Interviewer: What is the target, and what does the binder look like at the start?

Target, a SgcJ/EcaC family oxidoreductase from Pyxidicoccus: MNTTTTDERLLRERVHHMFDAWNRGNGYEYASFYSEDCDYVAFDGRHLKGRRANAELHQELFDGFFLRGSRIEGDVESVRFVSPELAIVHAAGGVKLRWQKKLPHGRRSRQTLVAVKRDGAWEFTAFHNTRIQPTRGLGLHRILLMLGRK
Starting binder, a minibinder of 74 residues: MEELKKRIYDLLFELKFIGFTNEERPEIVKALIKNFKEERKKVDEEDERKLLSQVIKALKNNLEGLQEFLRRIN

Structure prediction before any mutation:
């Protein structure tokens, strides 16, 4: 078994364990999958610097109204090794609120994670979340306005 | 009163952080109205009940109306 195959499995598992922590509403456990000096960029561009800021914000949200009882529905799309100790991971999915039966299509997002291997263990040192723009959101009315602009 | 205002303001922060779609807005407004109506039943203070009634009224107009209302009473 080569090291890259084992490391890909570990990274995919780490992403899913991170989702499990979200699903338990544990912001400190969720943030523990990130490095102490991580850069976390939310879908709206908000930048959280460091594991503590990440943990505190997410715990506050999980104790709040909307994200309490929420679940992540998502999966890893790819793992690419830049070097034996540096990987780029892409995931996709989104957060389903406790009263929603289905993840709203318009809130689906894609994540880029930068993973580093330090002292034999992988951790995420950067996270960037981007909303996936659905093509169905571009209505015929908007297309006609663009074509007939006067 | 200050605790209530902070809880309401924190909900606006949550809304911004989650970034609800236009398709979700009626569902979200309904959930918020239900939440504030239930909270109003538990609050004894007249001024706090009045604030909650104003929040509910603003929500019935739209989320933008609530944001503007809360900014004015900051």
């Amino acid at each position: 078994m080569n090291t890259t195959t084992t490391d890909e499995r570990l990274l995919r598992e780490r992403v899913h364990h991170m989702f499990d922590a979200w699903n338990r509403g544990n912001g400190y456990e969720y943030a523990s999958f990130y490095s102490e000096d991580c850069d976390y960029v939310a879908f709206d561009g908000r930048h959280l610097k460091g594991r503590r800021a990440n943990a505190e914000l997410h715990q506050e949200l999980f104790d709040g109204f909307f994200l309490r009882g929420s679940r992540i529905e998502g999966d890893v799309e790819s793992v690419r090794f830049v070097s034996p100790e540096l990987a780029i991971v892409h995931a996709a999915g989104g957060v389903k609120l406790r009263w929603q039966k289905k993840l709203p299509h318009g809130r689906r997002s894609r994540q880029t994670l930068v993973a580093v291997k330090r002292d034999g263990a992988w951790e995420f040192t950067a996270f960037h979340n981007t909303r996936i723009q659905p093509t169905r959101g571009l209505g015929l009315h908007r297309i006609l306005l663009m074509l007939g602009r006067k | 009163m200050e605790e209530l205002k902070k809880r309401i303001y924190d909900l606006l922060f949550e809304l911004k952080f989650i970034g609800f779609t236009n398709e979700e807005r009626p569902e979200i407004v309904k959930a918020l109205i239900k939440n504030f109506k239930e909270e109003r039943k538990k609050v004894d203070e007249e001024d706090e009940r009045k604030l909650l009634s104003q929040v509910i009224k603003a929500l019935k107009n739209n989320l933008e109306g609530l944001q503007e209302f809360l900014r004015r009473i900051n």

Designer: The target is an enzyme-family protein, and the sequence shown may be a single domain of it. Everything said here about structure or binding is computed, read from how a model scores the interface, and none of it is measured.

Interviewer: Where on the target does the binder sit?

Designer: Around a greasy loop, Phe65, Phe66 and Leu67, with the target's Leu57, Leu61, Leu97 and Trp99 nearby. Charge surrounds it: Glu60 and Asp44 are acidic, while Arg46, Arg107 and Arg131 are basic. The binder's first helix lays Leu11, Phe13, Leu15, Phe17 and Ile18 against this surface, its next loop adds Phe20, and its second helix brings Glu24, Glu27, Ile28, Ala31 and Leu32.

Interviewer: The first candidate has serine in place of Asn74, at the binder's last residue. What does that do?

Designer: It is predicted to bind about as well as the start, which stays the working design. Neither Asn74 nor Ser74 has a steady contact with the target, so a swap between two small polar side chains out here has little to act on.

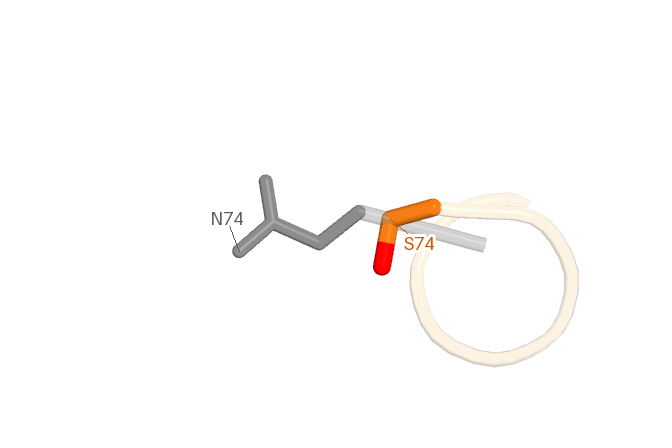
The close-up shows serine (orange) in place of the binder's Asn74 (gray), with no target residue, which would be blue, near enough to be drawn. These views use one predicted model apiece and draw its polar contacts as dashes; the discussion ignores those that don't recur across predictions.

Interviewer: Next, lysine in place of Glu24, on the second helix. How does it fare?

Designer: It is a far poorer predicted binder, and the working design is unchanged. Glu24 forms a salt bridge with the target's Arg107, hydrogen-bonds to Gln100 and lies against Pro104. With Lys24 the model settles on no reliable pose. The likely reason is charge: lysine would put a positive group where a negative one pairs with arginine.

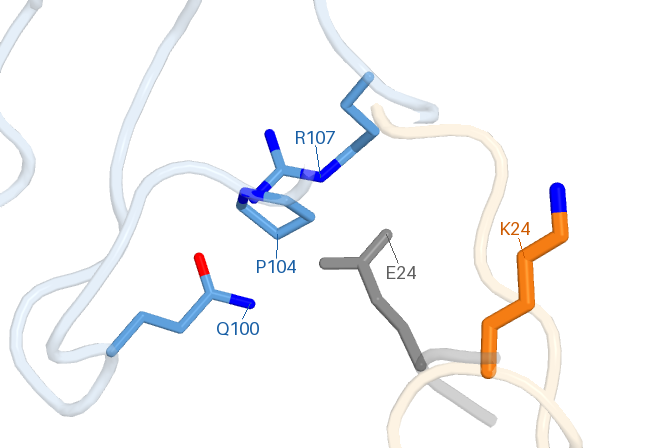
The variant is laid onto the earlier design's pose to show lysine in place of the binder's Glu24 near the target's Gln100, Pro104 and Arg107.

Interviewer: The following candidate carries four mutations: glutamate in place of Asp10, lysine in place of Glu14, leucine in place of Phe20 and phenylalanine in place of Thr21. What is the prediction?

Designer: This one is expected to be a far weaker binder, so it is set aside. In the working design, Asp10 sits near the target's Glu60, a like charge that Glu10 would keep. Glu14 hydrogen-bonds to the backbone of the target's Phe65 and Phe66, Phe20 covers Phe66 and Leu97, and Thr21 touches Gly106. The variant has no dependable pose, so the four effects can't be separated.

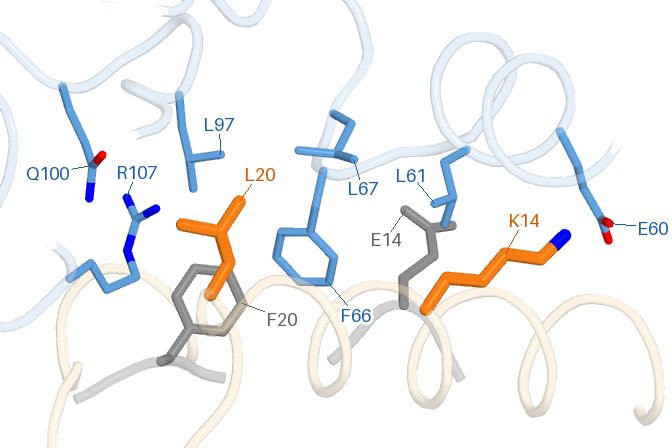
The variant, laid onto the earlier design's pose, shows lysine in place of Glu14 and leucine in place of Phe20, near the target's Glu60, Leu61, Phe66, Leu67, Leu97, Gln100 and Arg107.

Interviewer: What about isoleucine in place of Leu11 together with leucine in place of Glu14?

Designer: Again a far poorer predicted binder, and not carried forward. Leu11 rests on the target's Phe65 and Phe66, and isoleucine is similarly greasy. Leucine at 14, however, cannot make the side-chain hydrogen bonds that Glu14 makes to the target's backbone. That may matter, but the pose is unreliable and the pair is untested apart.

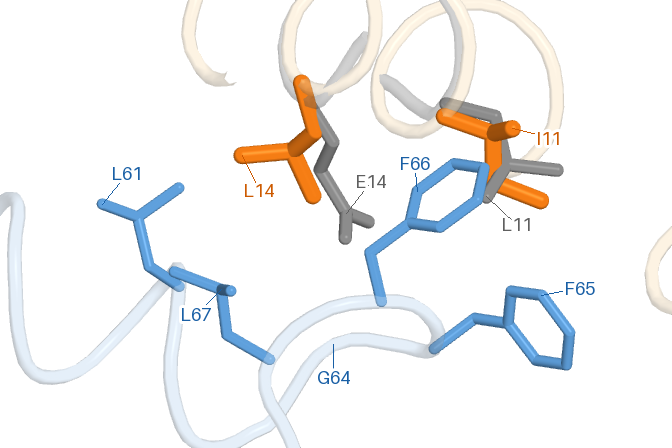
Isoleucine in place of Leu11 and leucine in place of Glu14 are drawn with the target's Leu61, Gly64, Phe65, Phe66 and Leu67.

Interviewer: Now tyrosine in place of Glu14, with aspartate in place of Ile18?

Designer: Binding is predicted to be far weaker, and the working design stands. Tyr14 still reaches the target's Phe66 but loses the hydrogen bonds of Glu14. Ile18 had lain against Phe66, Leu67 and Arg107, and Asp18 keeps no steady contact. Nearby, the binder's Phe13 and Phe17 lose their hold on the target's Arg46, Leu57 and Leu61. A charged side chain probably suits this greasy patch badly, though the pair doesn't show which mutation costs more.

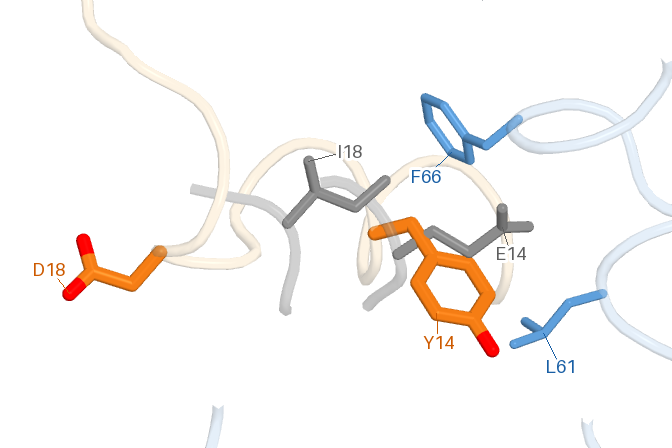
The old binder is laid onto the new pose to show tyrosine in place of Glu14 and aspartate in place of Ile18, near the target's Leu61 and Phe66.

Interviewer: Another pair: phenylalanine in place of Lys16 and asparagine in place of Ile18?

Designer: It is expected to be a far weaker binder, and it goes no further. Lys16 has only a marginal contact with the target's Phe43 and Asp44, whereas Ile18 is well buried against Phe66 and Leu67. Asparagine is polar, which may be a poor match there. No trustworthy pose emerges, so Phe16 can't be ruled out as a cause.

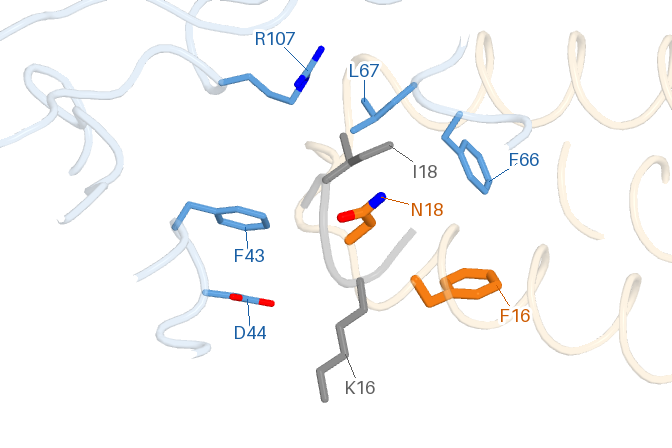
Phenylalanine in place of Lys16 and asparagine in place of Ile18 are shown with the target's Phe43, Asp44, Phe66, Leu67 and Arg107.

Interviewer: And isoleucine in place of Leu15, with lysine in place of Glu46 on the third helix?

Designer: This candidate is a better predicted binder and becomes the working design. Ile15 keeps the contact with the target's Phe66, and residue 46 touches nothing steadily before or after. Elsewhere, the binder's Lys16 gains a salt bridge with the target's Asp44, while Phe17 loses Leu57. The contacts don't say which mutation helps.

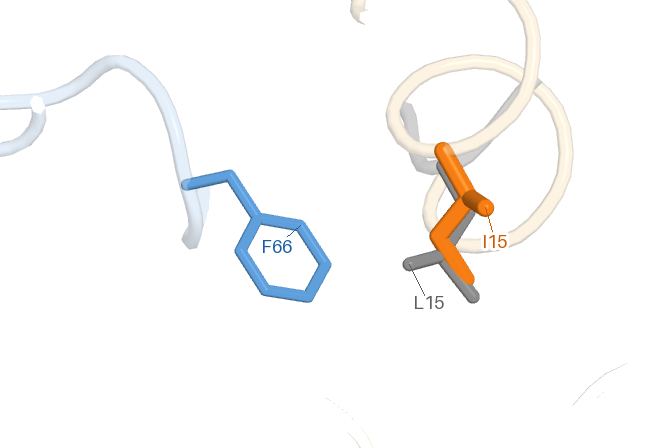
The close-up shows isoleucine in place of the binder's Leu15 beside the target's Phe66.

Interviewer: From there, isoleucine in place of Phe20 and alanine in place of Glu27?

Designer: The result is a far poorer predicted binder, so the working design is kept. Phe20 had covered the target's Phe66 and Leu97, and Ile20 holds neither steadily. Ala27 loses the hydrogen bond that Glu27 makes to Trp99. Isoleucine lacks phenylalanine's flat aromatic ring, which may weaken its grip, but both positions lose contacts at once.

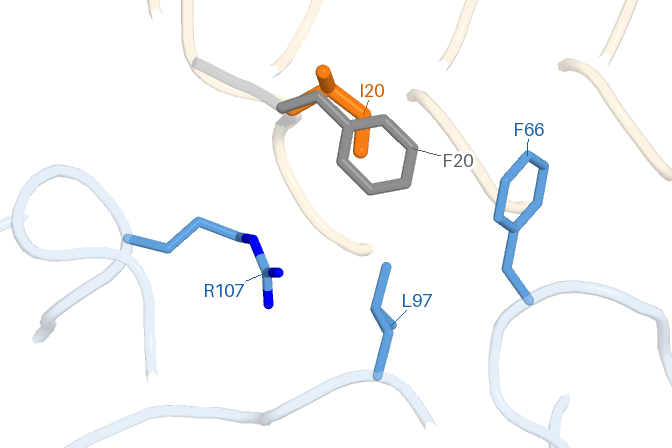
Isoleucine in place of the binder's Phe20 is drawn with the target's Phe66, Leu97 and Arg107.

Interviewer: A set of four comes next: serine in place of Asp10, isoleucine in place of Leu11, leucine in place of Ala31 and phenylalanine in place of Leu51. What happens?

Designer: It is expected to be a stronger binder, and all four mutations are carried forward. Ser10 sits loosely by the target's Glu60 without aspartate's negative charge. Ile11 keeps Phe65 and Phe66, and the larger Leu31 lies against Trp99. Phe51 has no steady contact. Glu14 also gains a hydrogen bond to the backbone of Leu67, while Glu27 loses its bond to Trp99. Easing the repulsion at Glu60 may help, but the credit can't be divided.

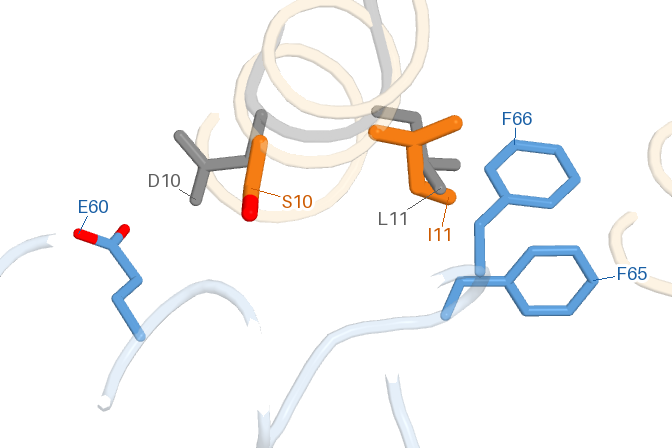
Serine in place of Asp10 and isoleucine in place of Leu11 are shown with the target's Glu60, Phe65 and Phe66.

Interviewer: On that design, tryptophan in place of Ile15 and isoleucine in place of Phe20?

Designer: The pair is a poorer predicted binder, and the working design doesn't change. Trp15 still meets the target's Phe66, but Ile20 has only a faint hold on Phe66, Leu97 and Arg107. The binder's Phe17 also loses Trp22. The thinner contact at position 20 is a plausible reason, though tryptophan's bulk may contribute.

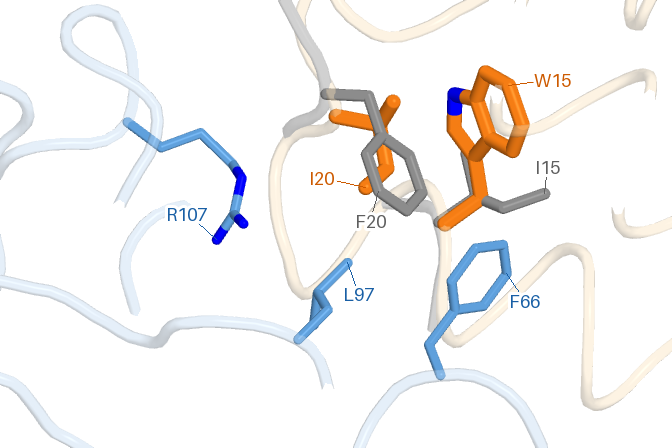
Tryptophan in place of Ile15 and isoleucine in place of Phe20 are drawn with the target's Phe66, Leu97 and Arg107.

Interviewer: Then leucine in place of Phe13, valine in place of Glu14, glutamate in place of Asn35 and arginine in place of Lys60?

Designer: Predicted binding is far weaker, and none of the four is kept. Leu13 retains only a slight touch on the target's Arg46, where Phe13 also covered Leu57 and Leu61. Val14 loses every hydrogen bond Glu14 made to the backbone of Phe65, Phe66 and Leu67. Glu35 still meets Phe65, and residue 60 is clear of the target. The losses at 13 and 14 are the likeliest causes, but they come together.

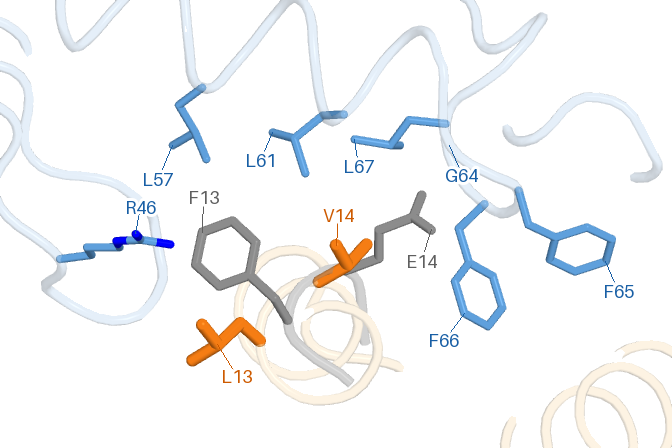
Leucine in place of Phe13 and valine in place of Glu14 are shown with the target's Arg46, Leu57, Leu61, Gly64, Phe65, Phe66 and Leu67.

Interviewer: A single mutation now, alanine in place of Ile28 on the second helix?

Designer: It is a better predicted binder, and it becomes the working design. Ala28 keeps the target's Phe66 but gives up Trp99, while the binder's Ile18 picks up Leu97. The contact list alone doesn't explain the improvement. Perhaps a smaller side chain simply fits better here.

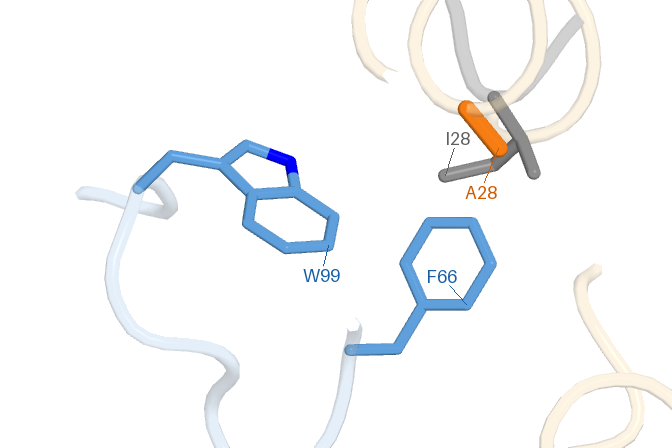
Alanine in place of the binder's Ile28 is drawn with the target's Phe66 and Trp99.

Interviewer: How about threonine in place of Ile11 plus alanine in place of Thr21?

Designer: The prediction is level with the working design, which stays as it is. Thr11 keeps the target's Phe66 but drops Phe65, and Ala21 still touches Gly106. Ser10 gains a hydrogen bond to Glu60, while Glu14 loses its packing on Phe65 and Ile18 loses Leu97. Those gains and losses may roughly cancel.

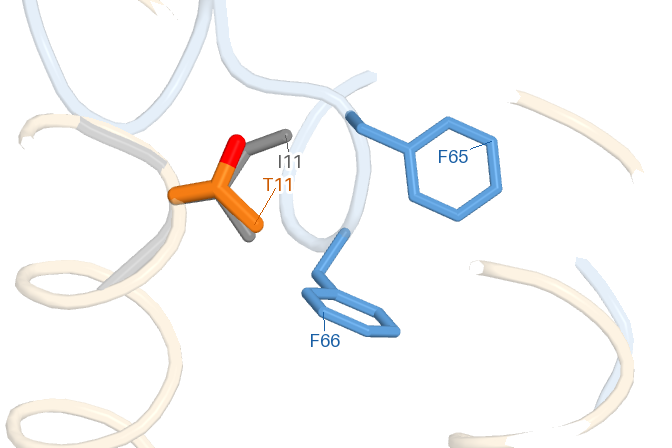
Threonine in place of the binder's Ile11 is shown with the target's Phe65 and Phe66.

Interviewer: And valine in place of Ile33 with phenylalanine in place of Leu63, on the fourth helix?

Designer: The pair is expected to be a stronger binder, and both mutations are carried forward. Residue 33 has no steady contact in either form. Phe63 now lies against the target's Phe66, which Leu63 didn't reach. Ser10 hydrogen-bonds to Glu60, and Phe20 adds Trp99. The new aromatic contact is a reasonable explanation, although Val33 isn't tested separately.

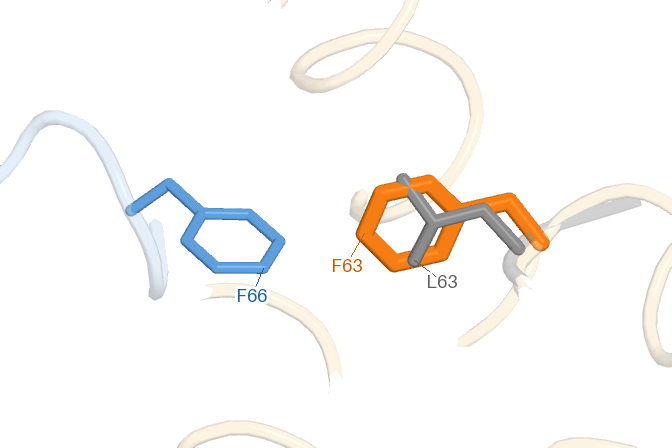
Phenylalanine in place of the binder's Leu63 is drawn beside the target's Phe66.

Interviewer: With that in place, tryptophan in place of Phe20 and asparagine in place of Ala28?

Designer: This is a far poorer predicted binder, and it is dropped. Trp20 keeps the target's Phe66 but loses Leu97 and Trp99. Asn28 trades its packing on Phe66 for a hydrogen bond to Trp99. The binder's Phe63 also comes away from Phe66. Tryptophan may be too large for the place phenylalanine fills, but Asn28 could share the blame.

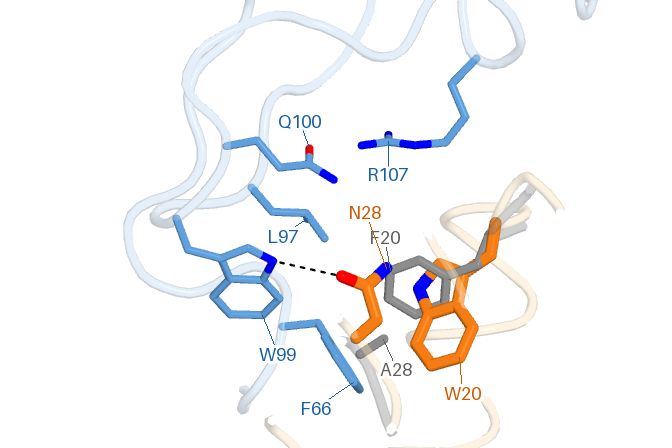
Tryptophan in place of Phe20 and asparagine in place of Ala28 are shown with the target's Phe66, Leu97, Trp99, Gln100 and Arg107.

Interviewer: What of lysine in place of the binder's own Asp44, in a loop?

Designer: Predicted binding is essentially unchanged, and the working design stays. Neither side chain has a steady contact with the target, so even a reversal of charge seems to matter little here.

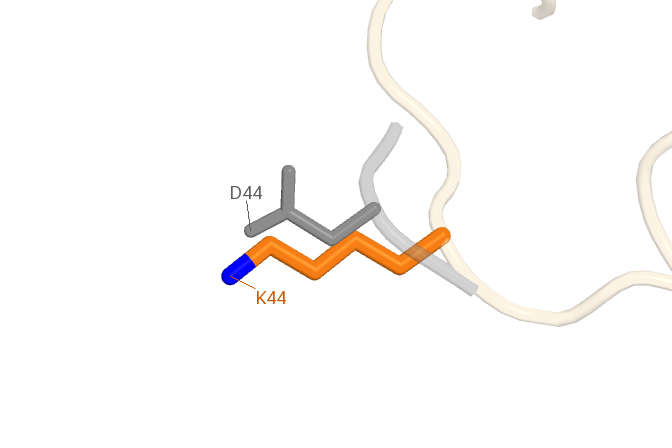
The close-up shows lysine in place of the binder's Asp44, with no target residue near enough to be drawn.

Interviewer: Which design is best overall?

Designer: The one with Phe63 and Val33, which also carries Ser10, Ile11, Ile15, Ala28, Leu31, Lys46 and Phe51. It is expected to be a far stronger binder than the start, and its modelled interface is confident.

Final design: MEELKKRIYSILFEIKFIGFTNEERPEAVKLLVKNFKEERKKVDEKDERKFLSQVIKALKNNFEGLQEFLRRIN

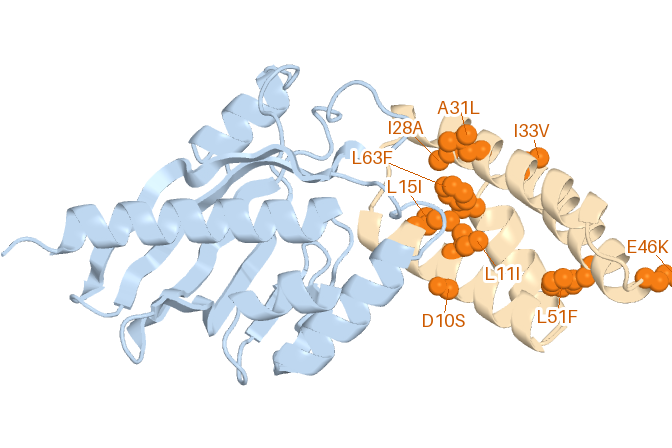
The whole final complex has the target in pale blue and the binder in pale orange, with side chains that differ from the start as orange spheres.

Interviewer: So what does this target want from a binder?

Designer: The predictions favor a greasy first helix laid over the target's Phe65, Phe66 and Leu67, held at its edges by well-placed acids. The clearest single result is at position 24, where glutamate faces Arg107 and lysine is to be avoided. Alanine at 28 is the other isolated result, favored over isoleucine.

The rest rests on combinations. Glutamate at 14 looks valuable for its hydrogen bonds to the target's backbone: lysine, leucine, tyrosine and valine all appear in far weaker candidates, but never alone. Position 18 seems to want a greasy side chain, not aspartate or asparagine. Phenylalanine looks best at 20, since leucine, isoleucine and tryptophan all come with poorer predictions, and it is probably worth keeping at 13.

Positions 11 and 15 accept isoleucine, and 11 may tolerate threonine. Serine at 10, near the target's Glu60, leucine at 31, against Trp99, and phenylalanine at 63, against Phe66, all arrive in improved combinations, so they are promising rather than proven. Changes at 44 and 74, away from the target, make little predicted difference.